The target was a bacterial protein annotated as macrophage migration inhibitory factor (MIF), or possibly one domain of it: MSYLVFCTFDLKNATSQDYQNAYADLANIGLKKVVVNNSGAQVVIPTTAAMGAFNGSDASAVCTDIRSRVQATFAKRGFKSEIFVVTGGDWAWASGAT

The starting binder was a nanobody (VHH): EVQLVESGGGVVQPGGSLRLSCAASGFTISDANNYWYRQAAGIERELIASIFTDGDIYYVDSVKGRFTISRDNSENTMYLQMNSLRAEDTGLYYCTAYEVTEGLFRLVTVNDYWGQGTLVTVSS

Predicted complex (target, then binder):
């Protein structure tokens, strides 16, 4: 079953290159900062966040597994980070601006 | 059909060593990010070691210096060499492979693949 994972993170004492690397590594595991809506337009998720969809048995298992994978990915770079992950089934997302 | 099969588990005394194997079929193991997880009874499974498509490796602190992850691409197999085993290392060990997503902006569901697990018991 497909579950949506939304991840937000802060890197401590990080440069803009460190954030570029973080986003690239997250994209490699399926968490994207740029997504495509139903009309085909690209939507940039607000800063220090990325999301993706993942198969799994339930939302809690997916949440734990993806959080662990994000931790491993940032740790291999030597990042000090704070990570927050939300996971849900039967998901929808929307964007907007003012 | 994608399949991962773990082997090499068993009973060992504290201070002993074991080598776990994870044989992959239906895909090339080096094309995925691969992980070892372990699960003790009554506890959520724990990611303990990672080997990424670029060859970079990560270990959690509790196993760093004692466990070594490796990959043999000619055998399509990942390994976990476990040295200096402790009672708290007892558990069911799983290997996993996660799809690598590149160049796509659409939310495409990422698939994961898990083995059946191999049991490691560290006891005197």
């Amino acid at each position: 079953m497909s579950y949506l994972v939304f991840c937000t993170f802060d890197l401590k004492n990080a440069t803009s290159q460190d954030y570029q690397n973080a986003y690239a590594d997250l994209a490699n595991i399926g968490l994207k900062k740029v997504v495509v809506n139903n009309s085909g337009a690209q939507v940039v998720i607000p800063t220090t966040a990325a999301m993706g969809a993942f198969n799994g048995s339930d939302a809690s298992a997916v949440c734990t597994d993806i959080r662990s994978r994000v931790q491993a990915t940032f740790a291999k770079r030597g990042f000090k980070s704070e990570i927050f992950v939300v996971t849900g089934g039967d998901w929808a997302w929307a964007s907007g601006a003012t | 059909e994608v399949q991962l099969v773990e082997s090499g588990g068993g009973v060992v005394q504290p201070g002993g060593s074991l080598r776990l194997s994870c044989a992959a079929s239906g895909f090339t193991i080096s094309d995925a990010n691969n992980y070892w997880y372990r699960q003790a009874a009554g506890i959520e499974r724990e990611l303990i070691a990672s080997i990424f498509t670029d060859g970079d490796i990560y270990y959690v602190d509790s196993v760093k210096g004692r466990f070594t992850i490796s990959r043999d691409n000619s055998e399509n197999t990942m390994y976990l060499q476990m040295n200096s085993l402790r009672a708290e290392d007892t558990g069911l060990y799983y290997c996993t492979a996660y799809e690598v997503t590149e160049g796509l902006f659409r939310l495409v569901t990422v698939n994961d693949y898990w083995g059946q697990g191999t049991l490691v018991t560290v006891s005197s």

The site had a helical side and a strand side. On the helices, target Asn28, Asp65, Arg69, Ala72 and Lys76 faced mainly the nanobody's CDR1, CDR2 and framework. On the strands, target Val34 to Val36 and Met51 to Asn55 met the long CDR3 loop. Residues are numbered sequentially along each chain, not by an antibody scheme. All structures and effects on binding were computed, not measured. Each mutant was made from, and compared with, the best design so far, called the working design.

The first mutant was Phe105Val, in CDR3. The phenylalanine lay against target Val34, Val36 and Gln42, and its backbone hydrogen-bonded to that of Val36. Predicted affinity was about the same, and the working design was retained. The valine only grazed Val34 and Val36, and binder Leu107 lost its contact with target Val35. Apparently neither the ring nor that backbone bond was essential.

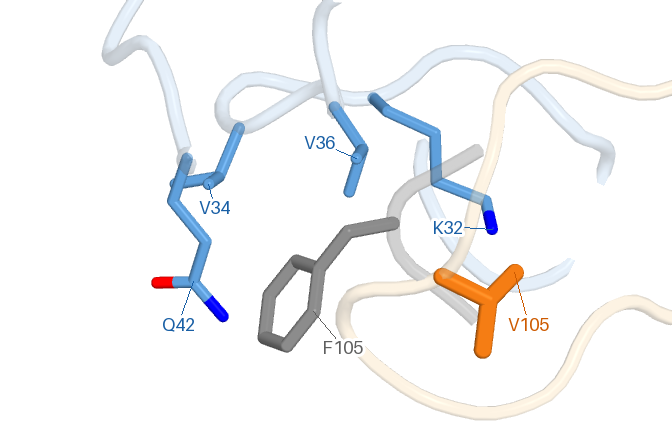
Phe105Val is shown with the old side chain in gray, the new one in orange, and target Lys32, Val34, Val36 and Gln42 in blue. In every panel, a dashed line is a polar contact in that particular model; a bond that most other predictions lack is treated as absent in the text.

Tyr35Arg changed a CDR1 residue that rested against target Arg69. Predicted binding was weaker, so the tyrosine stayed. The mutant could not be placed reliably on the target, which left its contacts unknown. An aromatic ring can stack against the flat, positively charged end of an arginine, and the mutation probably removed such a pairing while bringing like charges together.

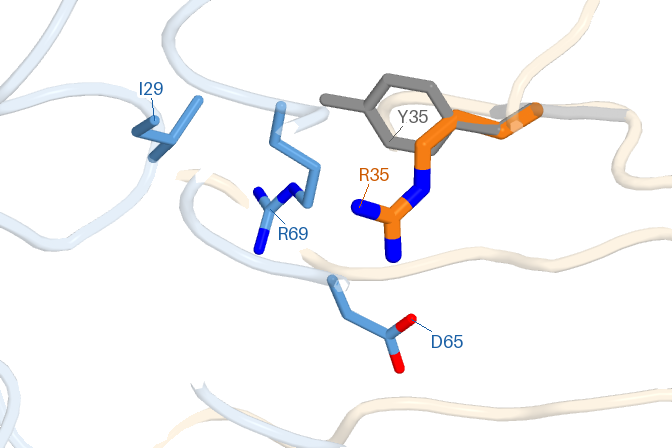
The Tyr35Arg mutant is laid onto the earlier design's pose, with target Ile29, Asp65 and Arg69.

Phe105Ile put a branched aliphatic side chain in place of the ring that touched target Val34, Val36 and Gln42. The mutation was expected to make little difference and was not kept. Isoleucine still made contact with Val36 and Gln42. Together with the valine result, this suggested that the patch accepted nonpolar side chains of several shapes.

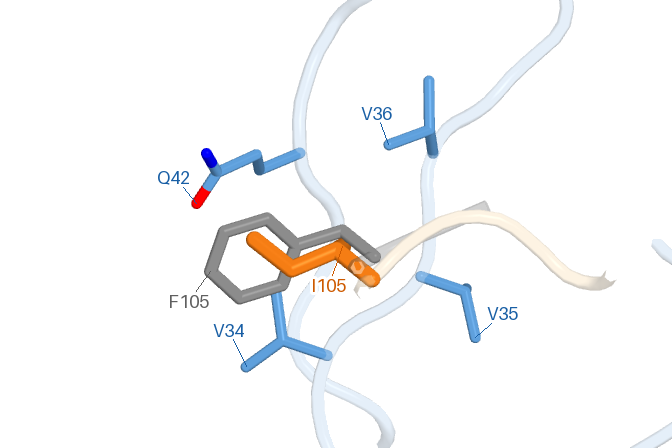
Phe105Ile is shown beside target Val34, Val35, Val36 and Gln42.

Phe105Arg brought a long, charged side chain to the same spot beside target Val34, Val36 and Gln42. Predicted affinity was lower, and phenylalanine remained. No dependable pose emerged. A likely reason was that the target's valines could offer a charged group nothing in return for the water it would have to shed.

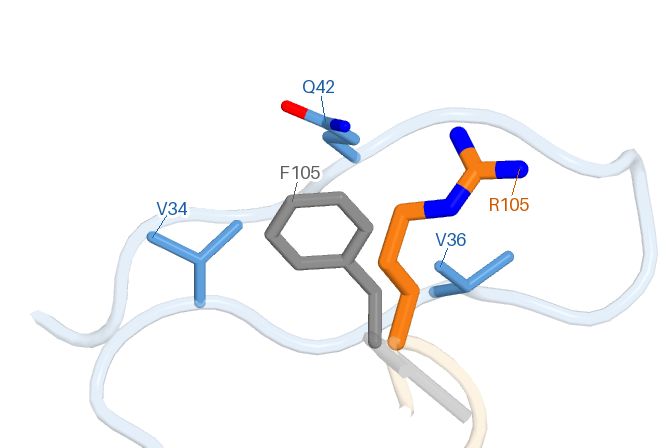
Phe105Arg appears with target Val34, Val36 and Gln42.

Val108Ile slightly enlarged a CDR3 residue that only brushed target Ala53. Predicted binding was essentially unchanged, so valine was retained. The isoleucine made the same marginal contact, while binder Arg106 no longer lay against target Val36. The extra carbon seemed to find no surface to cover.

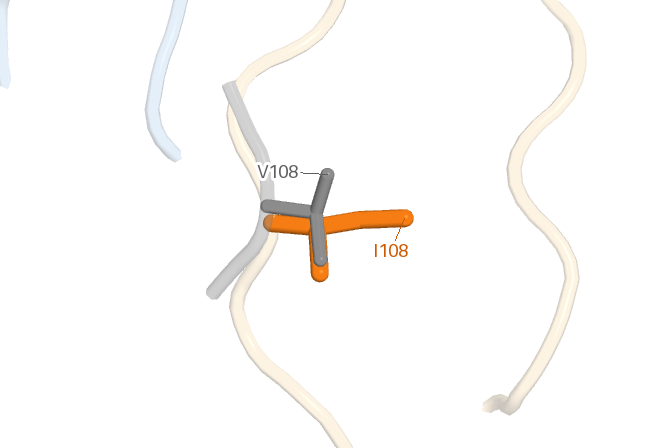
Val108Ile is shown with no target residue close enough to be drawn.

Thr109Arg altered a CDR3 threonine that hydrogen-bonded to target Ser2 and nestled against Ala53, Phe54 and Asn55. This mutation was expected to reduce affinity and was set aside. The modelled complex was too uncertain to assign new contacts. Because the threonine sat so close to the target's strands, there was probably too little room for arginine.

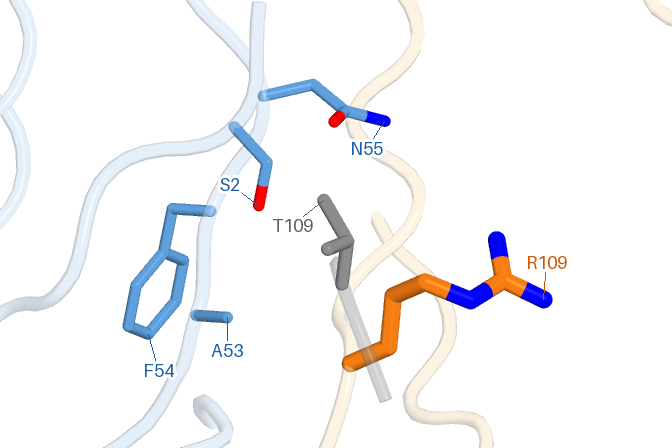
Thr109Arg is shown among target Ser2, Ala53, Phe54 and Asn55.

Asp112Gln removed a negative charge in CDR3 that sat near another negative charge, target Asp65. Predicted binding became weaker, and the aspartate stayed. The mutant had no reliable pose, and the starting contacts did not explain the result, since relieving a repulsion would ordinarily be favorable. The aspartate may have had a compensating attraction to the nearby target Arg69.

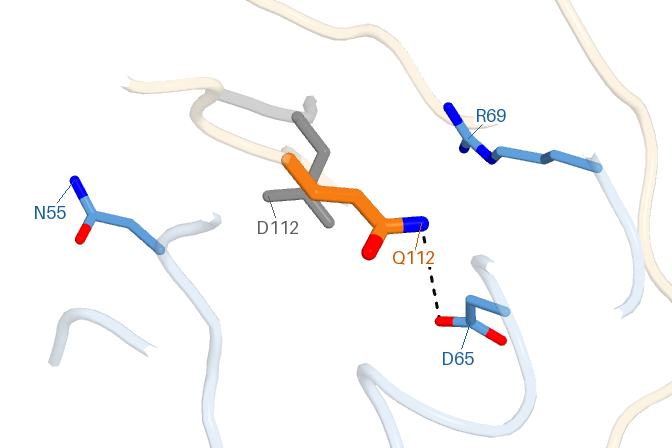
Asp112Gln appears with target Asn55, Asp65 and Arg69.

Tyr58Val, in CDR2, replaced a ring that lay on target Ala72 and Ala75. Predicted affinity was higher, and this mutant became the working design. The valine touched Ala75 and Lys76. Elsewhere, binder Trp114 gained contact with target Asp65, while binder Arg106 eased away from target Val36. A compact nonpolar side chain may have let the nanobody settle more comfortably against this alanine-rich stretch of helix.

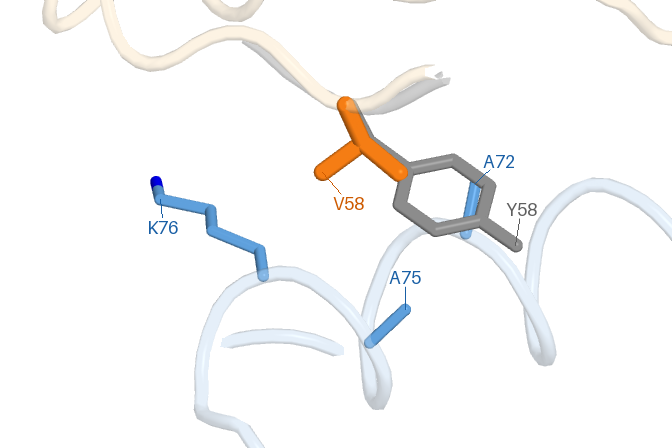
Tyr58Val is shown against target Ala72, Ala75 and Lys76.

Tyr35Thr placed a small polar residue where the binder's tyrosine met target Arg69. Predicted binding was much weaker, and the mutation was dropped. No trustworthy arrangement of the complex was obtained. Threonine offered a hydroxyl but neither the reach nor the flat face of tyrosine, which suggested that the earlier arginine mutant had suffered from more than charge repulsion.

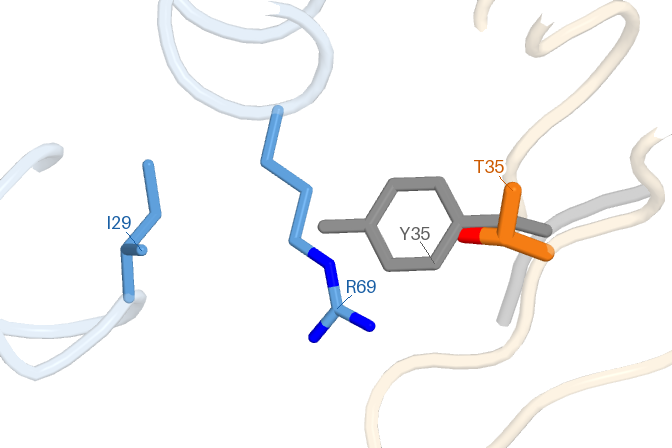
Tyr35Thr is shown near target Ile29 and Arg69.

Phe52Ile exchanged one hydrophobic residue for another in CDR2, where the phenylalanine covered target Ala72, Thr73 and Lys76. It was expected to hurt binding greatly and was not carried forward. The mutant's position on the target was uncertain. The broad ring probably spanned the helix surface and the hydrocarbon part of the lysine in a way that a shorter, branched side chain could not.

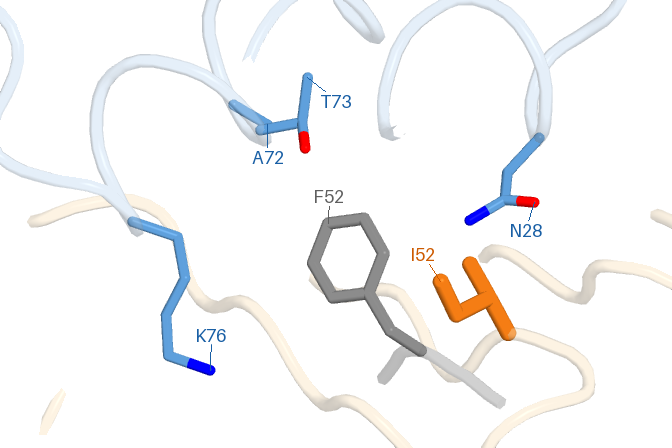
Phe52Ile appears with target Asn28, Ala72, Thr73 and Lys76.

Val110Thr swapped a methyl group for a hydroxyl in CDR3. The valine touched target Phe54, and its backbone paired with those of target Ala53 and Asn55. Predicted affinity was much higher, so the working design now carried Tyr58Val/Val110Thr. The threonine itself had no persistent contact with the target, but the interface rearranged. Binder Tyr37 gained a hydrogen bond to the backbone of target Asp65, binder Thr96 gained one to target Arg69, and binder Asn33 shifted its bond to the backbone of target Asn28. Binder Tyr98 left Arg69, and binder Thr109 lost its hydrogen bond to target Ser2. The benefit was probably indirect, arising from a different seating of CDR3.

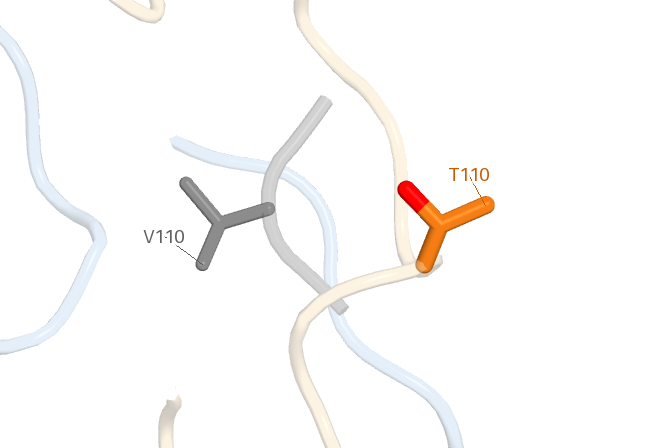
Val110Thr is shown with the old binder laid onto the new pose and no target residue close enough to be drawn.

Arg106Ser shortened a CDR3 residue that made only glancing contact with target Val36. Predicted binding hardly moved, and the working design kept its arginine. The serine formed a hydrogen bond to target Lys32 through its backbone. Such a bond needs no particular side chain, consistent with this one contributing little.

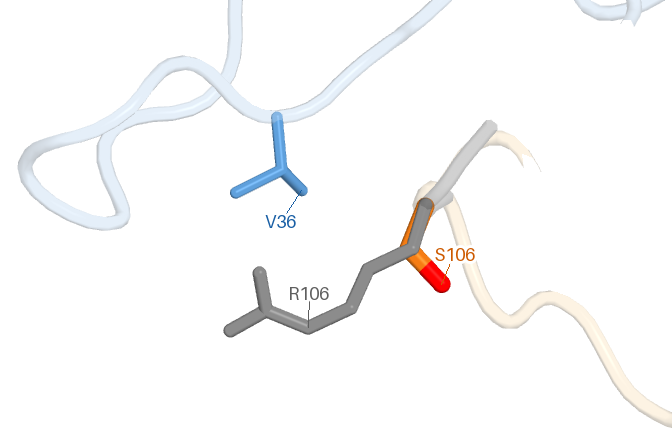
Arg106Ser is shown beside target Val36.

Tyr35Asp offered target Arg69 an opposite charge in place of the ring that lay against it. The mutation was expected to reduce affinity sharply and was discarded. With no credible pose, there was no evidence that a salt bridge formed. Aspartate may have been too short, and charge complementarity apparently could not replace the surface that tyrosine supplied.

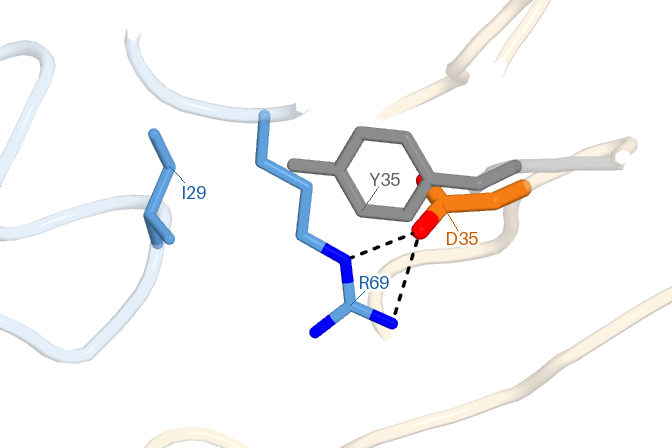
Tyr35Asp appears with target Ile29 and Arg69.

Asn33Asp changed an amide to a carboxylate in CDR1, where the asparagine hydrogen-bonded to the backbone of target Asn28. Predicted affinity was far lower, so asparagine stayed. The aspartate held no stable contact. Binder Thr96 also lost its bond to target Arg69, and binder Tyr98 came away from target Asn28 and Gly30. Asparagine can donate a hydrogen bond to a backbone carbonyl, whereas a charged aspartate cannot, and losing that anchor plausibly loosened its neighbors.

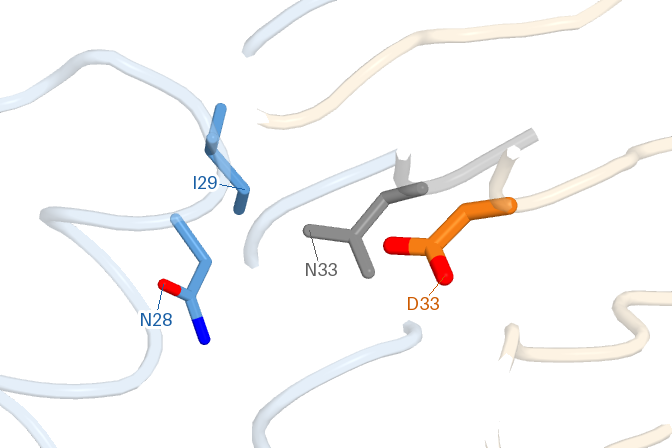
Asn33Asp is shown next to target Asn28 and Ile29.

Thr101Val replaced a hydroxyl with a methyl group at a CDR3 position that, in the working design, only skimmed target Lys32. Much weaker binding was predicted, and threonine was retained. The valine made no lasting contact, and binder Leu47 lost its packing against target Arg69. These small changes did not explain so large an effect, although the hydroxyl may have helped to hold the loop in shape.

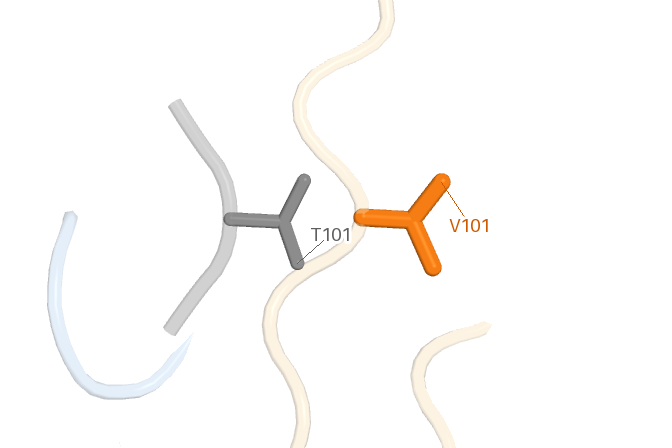
Thr101Val is shown with the old binder laid onto the new pose and no target residue near enough to appear.

Thr109Ser trimmed a methyl group from the CDR3 residue that lay against target Ser2, Ala53, Phe54 and Asn55, and that now hydrogen-bonded to Asn55. It was expected to enhance affinity and joined the working design. The serine kept contact with Phe54 and paired its backbone with that of Ala53. Binder Val108 also settled onto Ala53, while binder Phe105 lost a contact with target Val35. The smaller side chain probably let the loop fit more closely along the strand, in keeping with the poor prediction for arginine here.

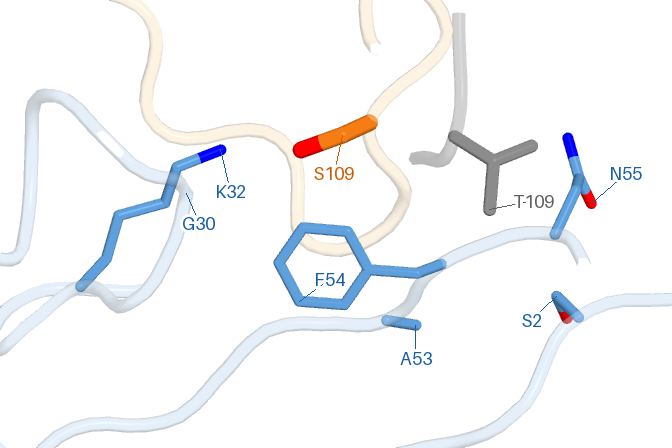
Thr109Ser is shown with target Ser2, Gly30, Lys32, Ala53, Phe54 and Asn55.

Tyr35Leu put a sizable aliphatic residue in place of the binder's ring against target Arg69. Predicted affinity was much lower, and the working design stood. The mutant could not be positioned with any certainty. Since positive, negative, small polar and aliphatic replacements had all been expected to hurt, the simplest inference was that this position depended on tyrosine's aromatic face, though a role for its hydroxyl was not excluded.

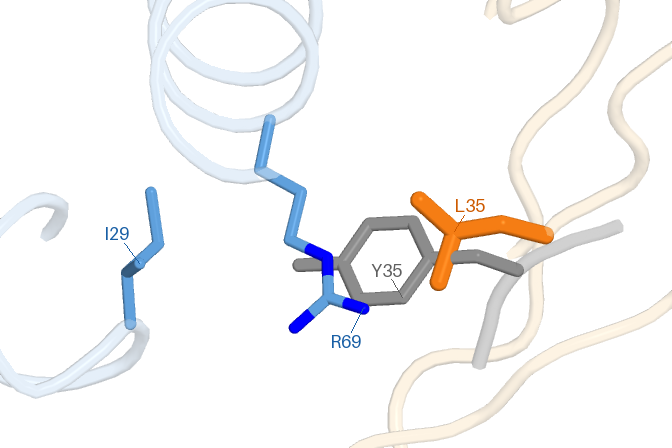
Tyr35Leu is shown beside target Ile29 and Arg69.

The best design overall was Tyr58Val/Thr109Ser/Val110Thr, with far stronger predicted binding than the starting nanobody: EVQLVESGGGVVQPGGSLRLSCAASGFTISDANNYWYRQAAGIERELIASIFTDGDIVYVDSVKGRFTISRDNSENTMYLQMNSLRAEDTGLYYCTAYEVTEGLFRLVSTNDYWGQGTLVTVSS

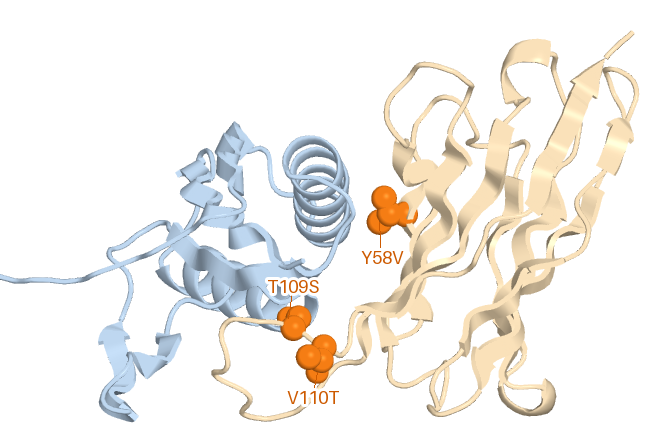
The whole final complex is shown with the target in pale blue, the binder in pale orange, and the side chains of Tyr58Val/Thr109Ser/Val110Thr as orange spheres.

On the target's helices, the predictions favored aromatic rings at binder positions 35 and 52, with tyrosine against target Arg69 and phenylalanine across Ala72, Thr73 and Lys76. They preferred a compact valine at binder position 58 and a neutral hydrogen-bond donor, Asn33, facing the backbone of target Asn28. Complementary charges surrounded these contacts in the final model. Binder Arg45 paired with target Asp65, binder Asp54 and Asp56 with target Lys76, and binder Asp112 with target Arg69. Of these charged positions only 112 was varied, and there the acid was preferred to glutamine.

Along the strands, the predictions favored a CDR3 that lay close to the target, with binder Leu107 in nonpolar contact and both it and a small Ser109 pairing with the backbone of target Ala53. Threonine was preferred to valine at binder positions 101 and 110, despite little direct contact. Position 105 accepted each nonpolar side chain tried, and positions 106 and 108 tolerated the mutations made there. The changes to avoid, by these predictions, were removing the rings at 35 and 52, placing arginine at 105 or 109, introducing an acid at 33, neutralizing Asp112, and replacing the hydroxyl at 101 or 110 with a methyl group.